A phenylalanine on one of the target's helices sits at the heart of this site, with other aromatic rings beside it and charged residues around the edge. The target is the CP-type G domain of mitochondrial Genetic interactor of prohibitins 3, from Zygosaccharomyces rouxii, and the binder is an 86-residue minibinder. Every structure here, like every gain, loss or tie, is a computed estimate rather than a measurement.

Target sequence: TDVLEKIPRGSNILHVVPLPEFPFHFEKSLLEVPHFNTSLLLTKGDQLANDKNTLQRRSLVFFKDFLKYQLGIISNKTVAVSGLKNWNIQSAYAAMNANSYLVGDANVGKSTLINSVMQRYLGYKIHTDRKGQIVTNEPSVKDLKNIKHFFKNQFAGVSHIPNMTRNLQGYRVGDKFIYDLPGFTTN

Starting binder: NEEEEFEKFLEEMRKKVKDSGAKSLDEVKKAVFQLLFKYFIKEEDDDDDDDDDDDDDDDEEFRERRKFMIRLYEELIEEWEEEERQ

Predicted structure:
């Protein structure tokens, strides 16, 4: 909870939960904080559904009914994706805005999702200067012509060390800003 | 009918949860949810769905099937909690 205090009030929270591990890694209280706009991002959907249509049309409907009838949660946006297969990345992007925070345990698929979004929408890491002001590197026209090469240098790192986070890593994707919140753990 | 089908599924799911090796409430919740979730998807793998999909939220048959599955979840969790109190 103390890491959540670092998030400005009114921020857009994307609670990242791996669908094959549900209800592990799910923190219901995040959906109940009135000063956040919280959505669920269900990751690793390719491990349970055979294709993206099944994931989007059947699996998500069942999950939403479960939230409603078992947990009393009826108003939160929920998106099911596969970062590995690039399923429904447009829906994940649509859930983001200019002040979005990815909140979830280590190894729930945040980096894979971030990389899929950045690759699809030409995103890049946000850097800070000595004064703490955010500085970004925008791709040149030449970089856009060789897009895979440019964005390989922008990809988020993958960490398999649980709860090891140090600094807030941000990403710019179009007009949206996405931050990977460090240090969050579910109870 | 419906009650006999419910009891039959309930018994089948008890066995599968026991065979999963779950030993804590959280593990049982995961096992039950994942089994029921996969069962719901398996029934969707019948070949007729690709061209005729309506909004499944509004289809009475699918709503009743989802309610049936959620009822199974509730019963299995309550049974496990009761056994734990013993």
């Amino acid at each position: 909870t103390d890491v959540l205090e670092k998030i400005p009030r009114g921020s857009n929270i994307l609670h990242v939960v791996p669908l094959p591990e549900f209800p592990f890694h799910f923190e219901k209280s995040l959906l109940e904080v009135p000063h956040f706009n919280t959505s669920l991002l269900l990751t690793k959907g390719d491990q349970l559904a055979n294709d993206k249509n099944t994931l989007q049309r059947r699996s998500l409907v069942f999950f939403k009914d479960f939230l409603k009838y078992q947990l009393g949660i009826i108003s939160n946006k929920t998106v099911a994706v596969s970062g590995l297969k690039n399923w429904n990345i447009q829906s994940a992007y649509a859930a983001m805005n200019a002040n979005s925070y990815l909140v979830g345990d280590a190894n729930v698929g945040k980096s894979t999702l971030i990389n899929s979004v950045m690759q699809r929408y030409l995103g890049y890491k946000i850097h800070t200067d000595r004064k703490g002001q955010i500085v970004t590197n925008e791709p040149s026209v030449k970089d856009l012509k060789n897009i895979k090469h440019f964005f390989k240098n922008q990809f988020a790192g993958v960490s398999h060390i649980p709860n090891m986070t140090r600094n807030l890593q941000g990403y710019r994707v179009g007009d949206k800003f996405i931050y990977d919140l460090p240090g969050f753990t579910t109870n | 009918n419906e009650e006999e089908e419910f009891e039959k599924f309930l018994e089948e799911m008890r066995k599968k949860v026991k065979d999963s090796g779950a030993k804590s409430l959280d593990e049982v919740k995961k096992a039950v949810f994942q089994l029921l979730f996969k069962y719901f998807i398996k029934e969707e793998d019948d070949d007729d769905d690709d061209d005729d999909d309506d909004d499944d939220d509004d289809d009475e048959e699918f709503r009743e099937r989802r309610k049936f599955m959620i009822r199974l979840y509730e019963e299995l969790i309550e049974e496990w909690e009761e056994e734990e109190r013993q």

That central phenylalanine is the target's F62. The binder meets it with its second and third helices, which are joined by an acidic loop. Each candidate makes one swap in the binder and is compared with the baseline, the best design up to that point.

Q: Is the candidate with E to K at position 44 predicted to outperform the baseline at binding?

A: No, they perform alike. In the binder's loop, E44 forms a salt bridge with the target's R58. Lysine still lies against that arginine but cannot pair with its charge. Since the reversal costs nothing noticeable, the bridge probably contributes little. We keep E44.

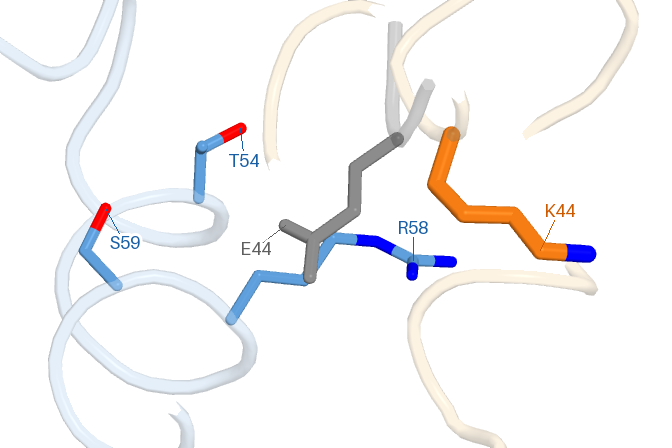
E to K at position 44 near the target's T54, R58 and S59, with the old side chain gray, the new one orange and target residues blue. Only one of the repeated predictions is pictured each time, with dashes for its possible hydrogen bonds; a bond that most other predictions lack is treated as absent in the text.

Q: How does E to K at position 74 affect the computed affinity?

A: It has no discernible effect. E74, on the binder's third helix, rests against the target's Q70, whereas lysine only grazes it. The binder's E44 also loses its hold on the target's R58. Neither contact appears essential, and the baseline stands.

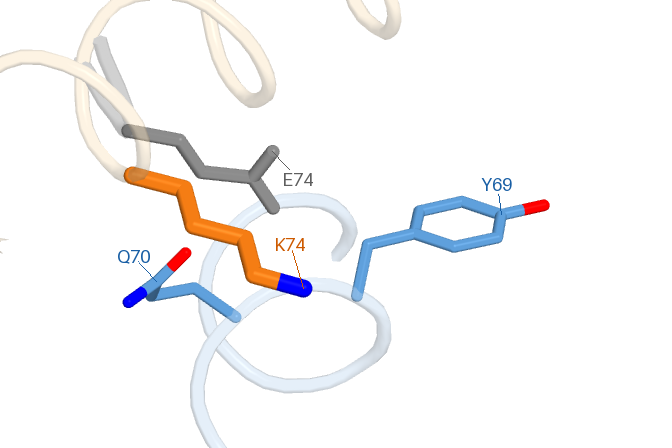
E to K at position 74, with the target's Y69 and Q70.

Q: Could we order Q to T at position 34 without worrying about losing binding?

A: No, binding is predicted to drop. From the second helix, Q34 hydrogen bonds to the backbone of the target's L19, P20 and F22. Threonine only brushes the target's P20 and L48, and is presumably too short to reach that backbone. A few neighboring contacts form and another is lost, with no apparent rescue. Glutamine stays.

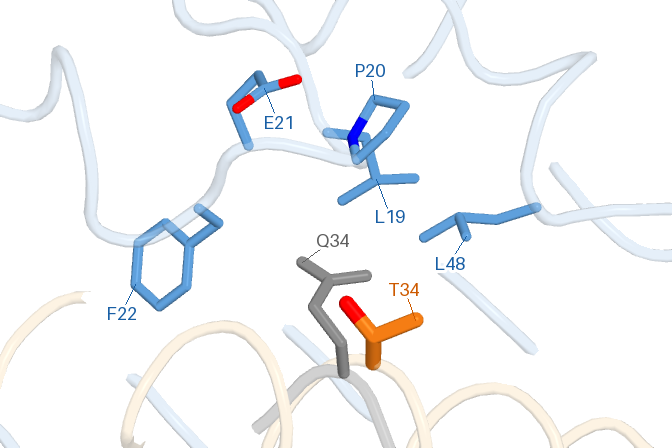
Q to T at position 34, with the target's L19, P20, E21, F22 and L48.

Q: Is K to F at position 29 a predicted improvement over the baseline?

A: No, it is a large step backward. K29, on the second helix, makes only glancing contact with the target's P23. With phenylalanine, the binder cannot be placed on the target with any confidence, so we have no reliable new contacts to read. A rigid ring may fit badly here, but that is a guess. We keep lysine.

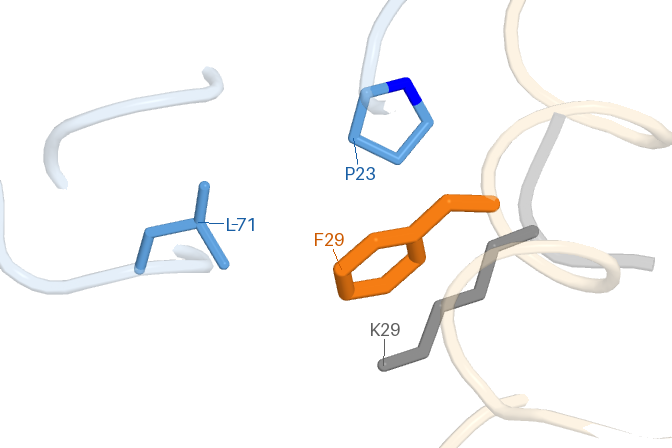
K to F at position 29, with the target's P23 and L71.

Q: Briefly, what does D to E at position 56 do to modelled binding?

A: Essentially nothing. D56, on the third helix, forms a salt bridge with the target's R58, while the longer glutamate finds no lasting contact. Again a charge pair with this arginine seems dispensable, perhaps because water competes for it. The baseline is unchanged.

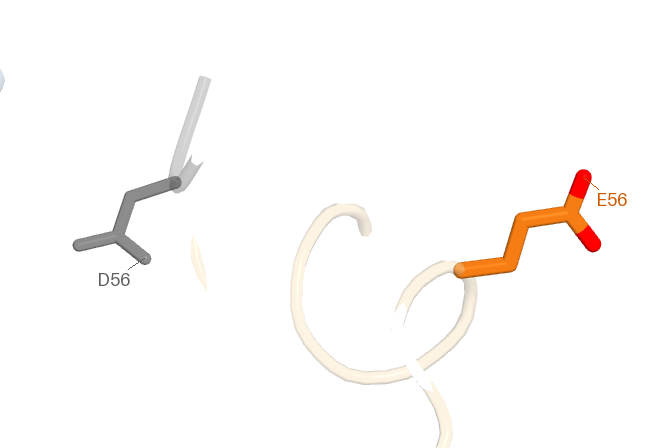
D to E at position 56, with the old binder laid onto the new pose and no target residue near enough to draw.

Q: Should we expect E to D at position 27 to outperform the baseline?

A: No, it underperforms in the prediction. Both acids only skim the target's F24 from the second helix, so the contacts do not explain the loss. Aspartate generally favors helices less than glutamate does, which could matter here. E27 remains.

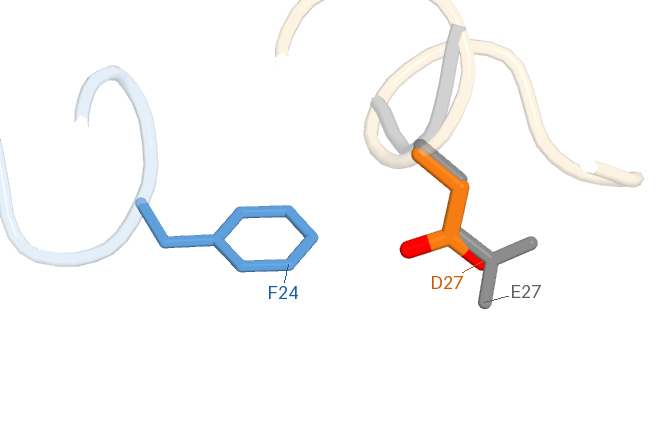
E to D at position 27, beside the target's F24.

Q: What is the predicted effect on affinity of D to Y at position 26?

A: There is no discernible effect. D26, on the second helix, lies against the target's F24. Tyrosine keeps that contact and adds a hydrogen bond to the backbone of the target's H25. An extra hydrogen bond need not pay, since both partners give up water to make it. We do not take the swap.

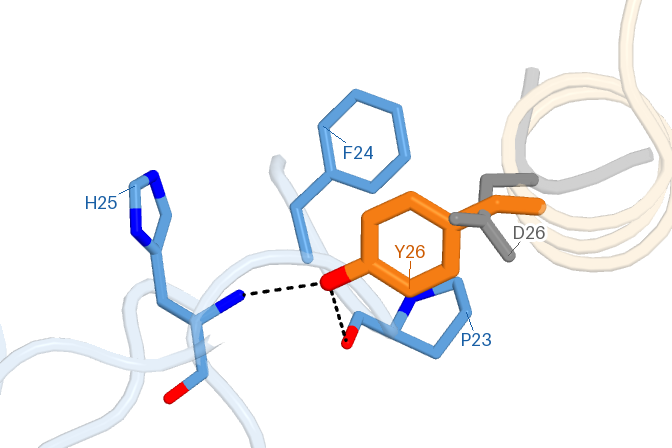
D to Y at position 26, with the target's P23, F24 and H25.

Q: Can we order D to L at position 26 and expect to keep binding?

A: Yes, binding is predicted to improve. Where aspartate meets only the target's F24, leucine covers both P23 and F24. The binder's E27 and K29 also settle against F24 and P23, respectively. A nonpolar side chain suits a proline and a phenyl ring, but tyrosine brings no gain, so leucine's shape probably matters too. This candidate becomes the baseline.

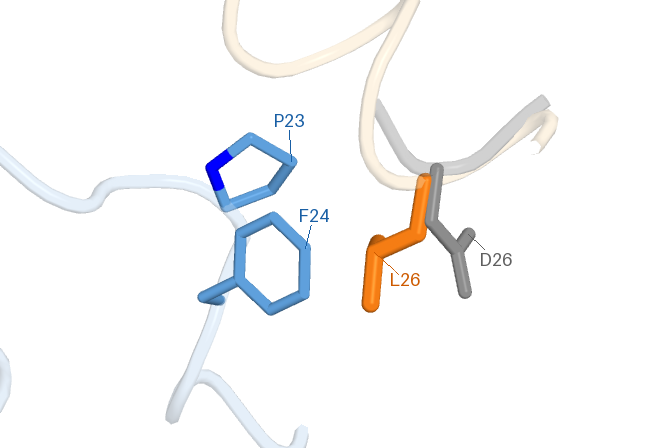
D to L at position 26, with the target's P23 and F24.

Q: Does Y to E at position 73 improve on the baseline's computed binding?

A: No, it falls far behind. Y73, on the third helix, lies against the target's F66 and Q70. Glutamate reaches both and even hydrogen bonds to Q70, but it puts a charge where a ring met a ring, which is probably costly. Elsewhere, the binder's R66 comes away from the target's V61 and F62, and its Q34 loses the bond to the target's F22. Tyrosine stays.

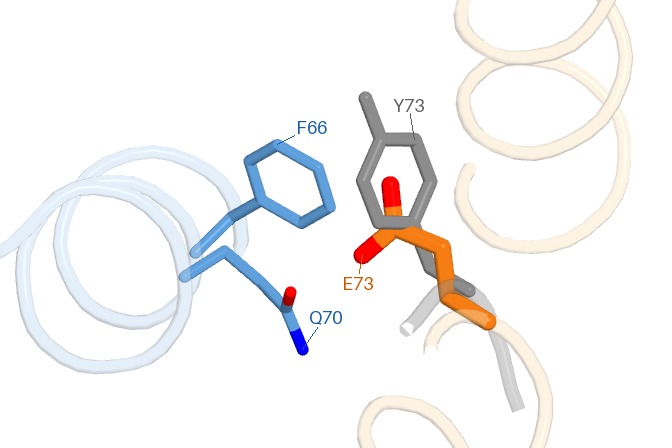
Y to E at position 73, with the target's F66 and Q70.

Q: What is predicted for F to R at position 62?

A: Neutral. This is the binder's own F62, on the third helix, and in the baseline it hardly reaches the target's R58. Arginine makes no persistent contact. The binder's Q34 again loses its bond to the target's F22, this time without penalty, so that bond alone is unlikely to be decisive. We keep the baseline.

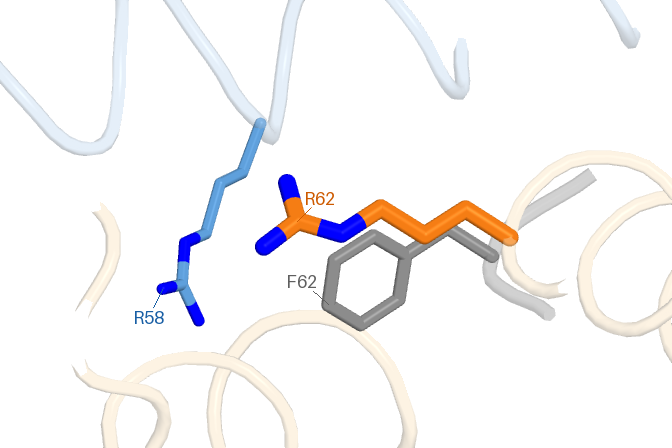
F to R at the binder's position 62, with the target's R58.

Q: Does D to K at position 57 outperform the baseline in modelled binding?

A: No, the two are level. The binder's D57, on the third helix, is only fleetingly in touch with the target's R57, and lysine holds on to nothing. Charge seems to matter little this far out on the rim, and D57 stays.

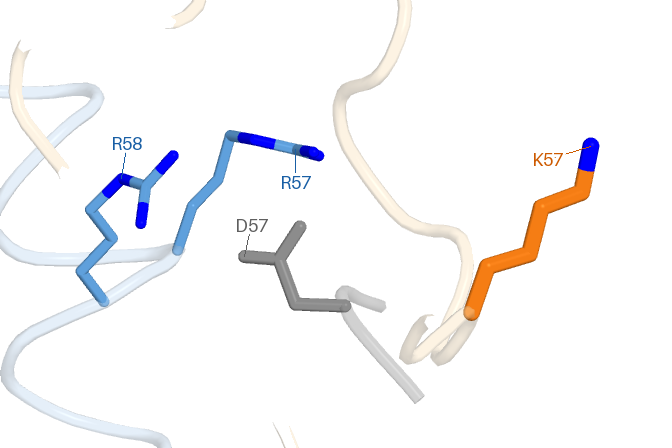
D to K at position 57, with the target's R57 and R58.

Q: How should we rate the effect of D to Q at position 47 on predicted affinity?

A: There is none to speak of. D47, in the loop, just brushes the target's R58, and glutamine has no regular partner. The binder's R65 comes close to R58, positive beside positive, at no evident cost. The baseline holds.

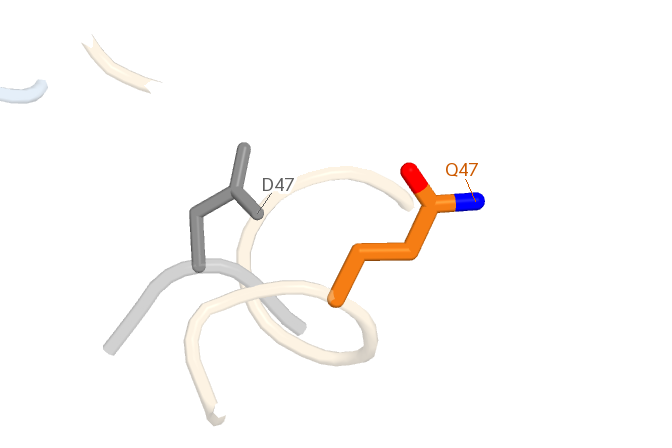
D to Q at position 47, with the old binder laid onto the new pose and no target residue within drawing range.

Q: Could we order F to M at position 37 without fear of losing binding?

A: Yes, the prediction is that binding improves. F37, on the second helix, sits among the target's L19, L48, S59 and F62. Methionine gives up L19 but keeps the rest, and the binder's I41 now reaches the target's T54. A smaller nonpolar side chain may let the helix seat more comfortably than the ring does. M37 joins L26 in the baseline.

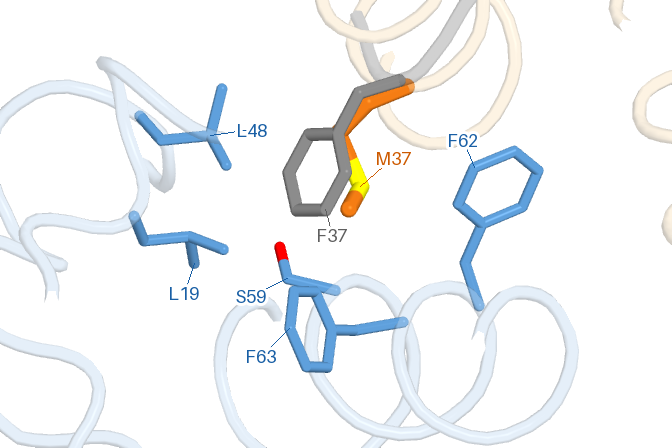
F to M at position 37, with the target's L19, L48, S59, F62 and F63.

Q: Is I to F at position 70 a computed improvement for binding the target?

A: No, it is on par. I70, on the third helix, meets the target's D65, F66 and Y69, and phenylalanine extends this to F62 and Q70. However, the binder's F33, R66 and Y73 lose touch with the target's F63, V61 and Q70, respectively. The gains and losses plausibly cancel. We keep isoleucine.

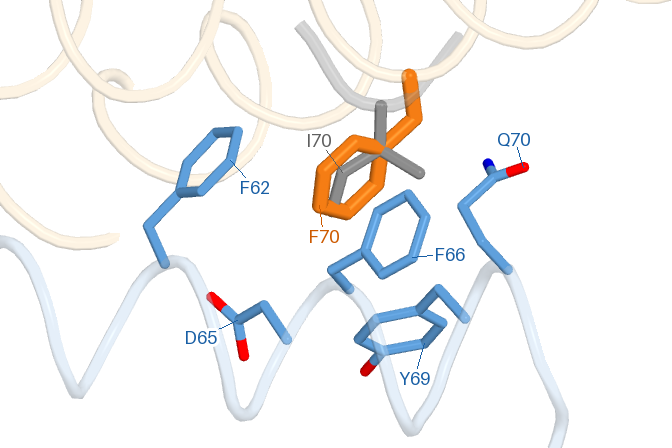
I to F at position 70, with the target's F62, D65, F66, Y69 and Q70.

Q: Briefly, M to L at position 37 and predicted binding?

A: No real change. Leucine keeps methionine's contacts with the target's S59 and F62 and trades L48 for L19, while the binder's I41 leaves the target's T54. The earlier gain therefore seems to owe more to a medium-sized nonpolar side chain than to the T54 contact or to methionine's sulfur. M37 stays.

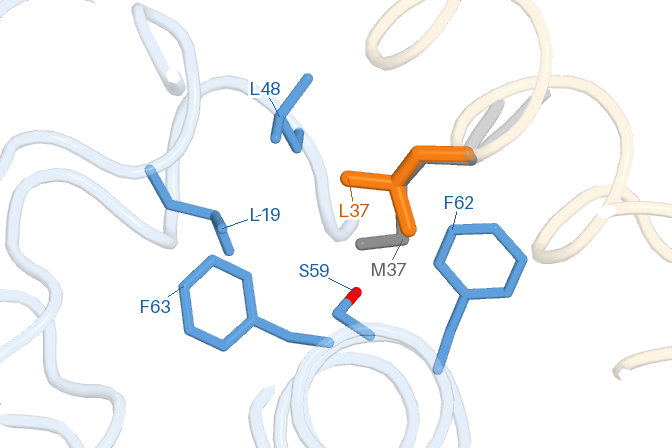
M to L at position 37, with the target's L19, L48, S59, F62 and F63.

Q: Is K to H at position 29 expected to outperform the baseline?

A: No, it underperforms by a wide margin. K29 now rests on the target's P23, and so does histidine. The binder's R66 loses contact with the target's F62, but that hardly explains so large a fall. Given the phenylalanine result, this position may need lysine's flexibility or charge, or may simply exclude rings. Lysine is retained.

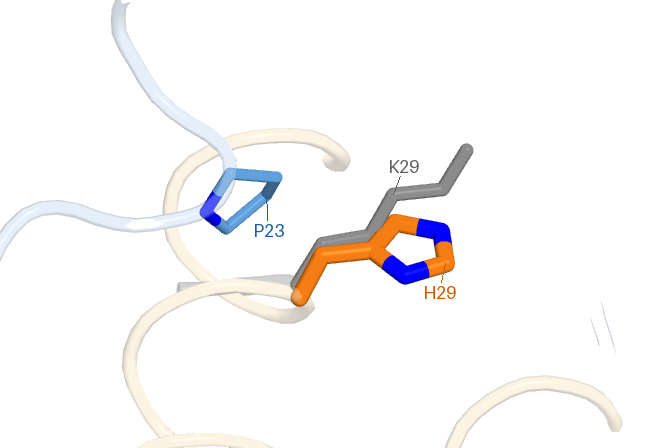
K to H at position 29, with the target's P23.

Q: What does M to L at position 69 do to the computed affinity?

A: Affinity is predicted to increase. Both side chains press on the target's F62 from the third helix, and with leucine the binder's I70 reaches that ring as well. Leucine is branched and less flexible, so it may offer a firmer nonpolar surface and lose less freedom on binding. We carry this swap forward.

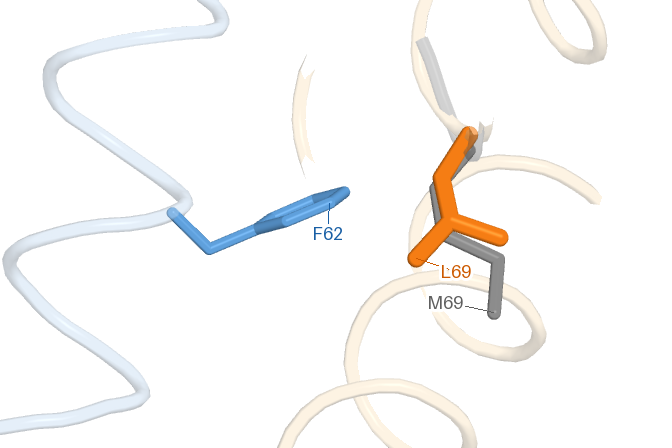
M to L at position 69, with the target's F62.

The best design combines D to L at position 26, F to M at position 37 and M to L at position 69. Its modelled interface is confident, and it is predicted to bind far better than the start.

Final binder: NEEEEFEKFLEEMRKKVKDSGAKSLLEVKKAVFQLLMKYFIKEEDDDDDDDDDDDDDDDEEFRERRKFLIRLYEELIEEWEEEERQ

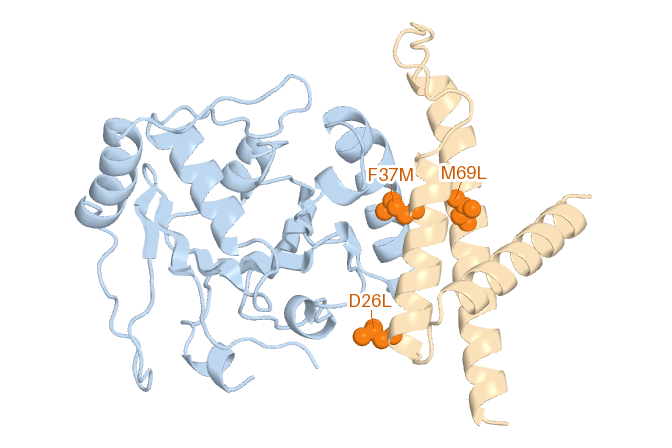
The whole final complex, with the target pale blue, the binder pale orange and the side chains that differ from the start as orange spheres.

For this target, the predictions favor well-fitted nonpolar side chains around its F62 and F66, supplied by the binder's F33, M37, F40, L69, I70 and Y73. They prefer methionine or leucine to phenylalanine at position 37, leucine to methionine at 69, and tyrosine to glutamate at 73. Extra bulk at 70 earns nothing.

Along the target's L19 to F24, they favor leucine at binder position 26, glutamate at 27, lysine at 29 and a glutamine at 34 that can reach the backbone. The binder's K30 and R66 also form salt bridges with the target's E21 and D65, though no swap tests them.

Adjusting charges near the target's R57 and R58 makes little predicted difference. What the predictions warn against is a ring at position 29, a shorter side chain at 27 or 34, and an acid in place of the ring at 73.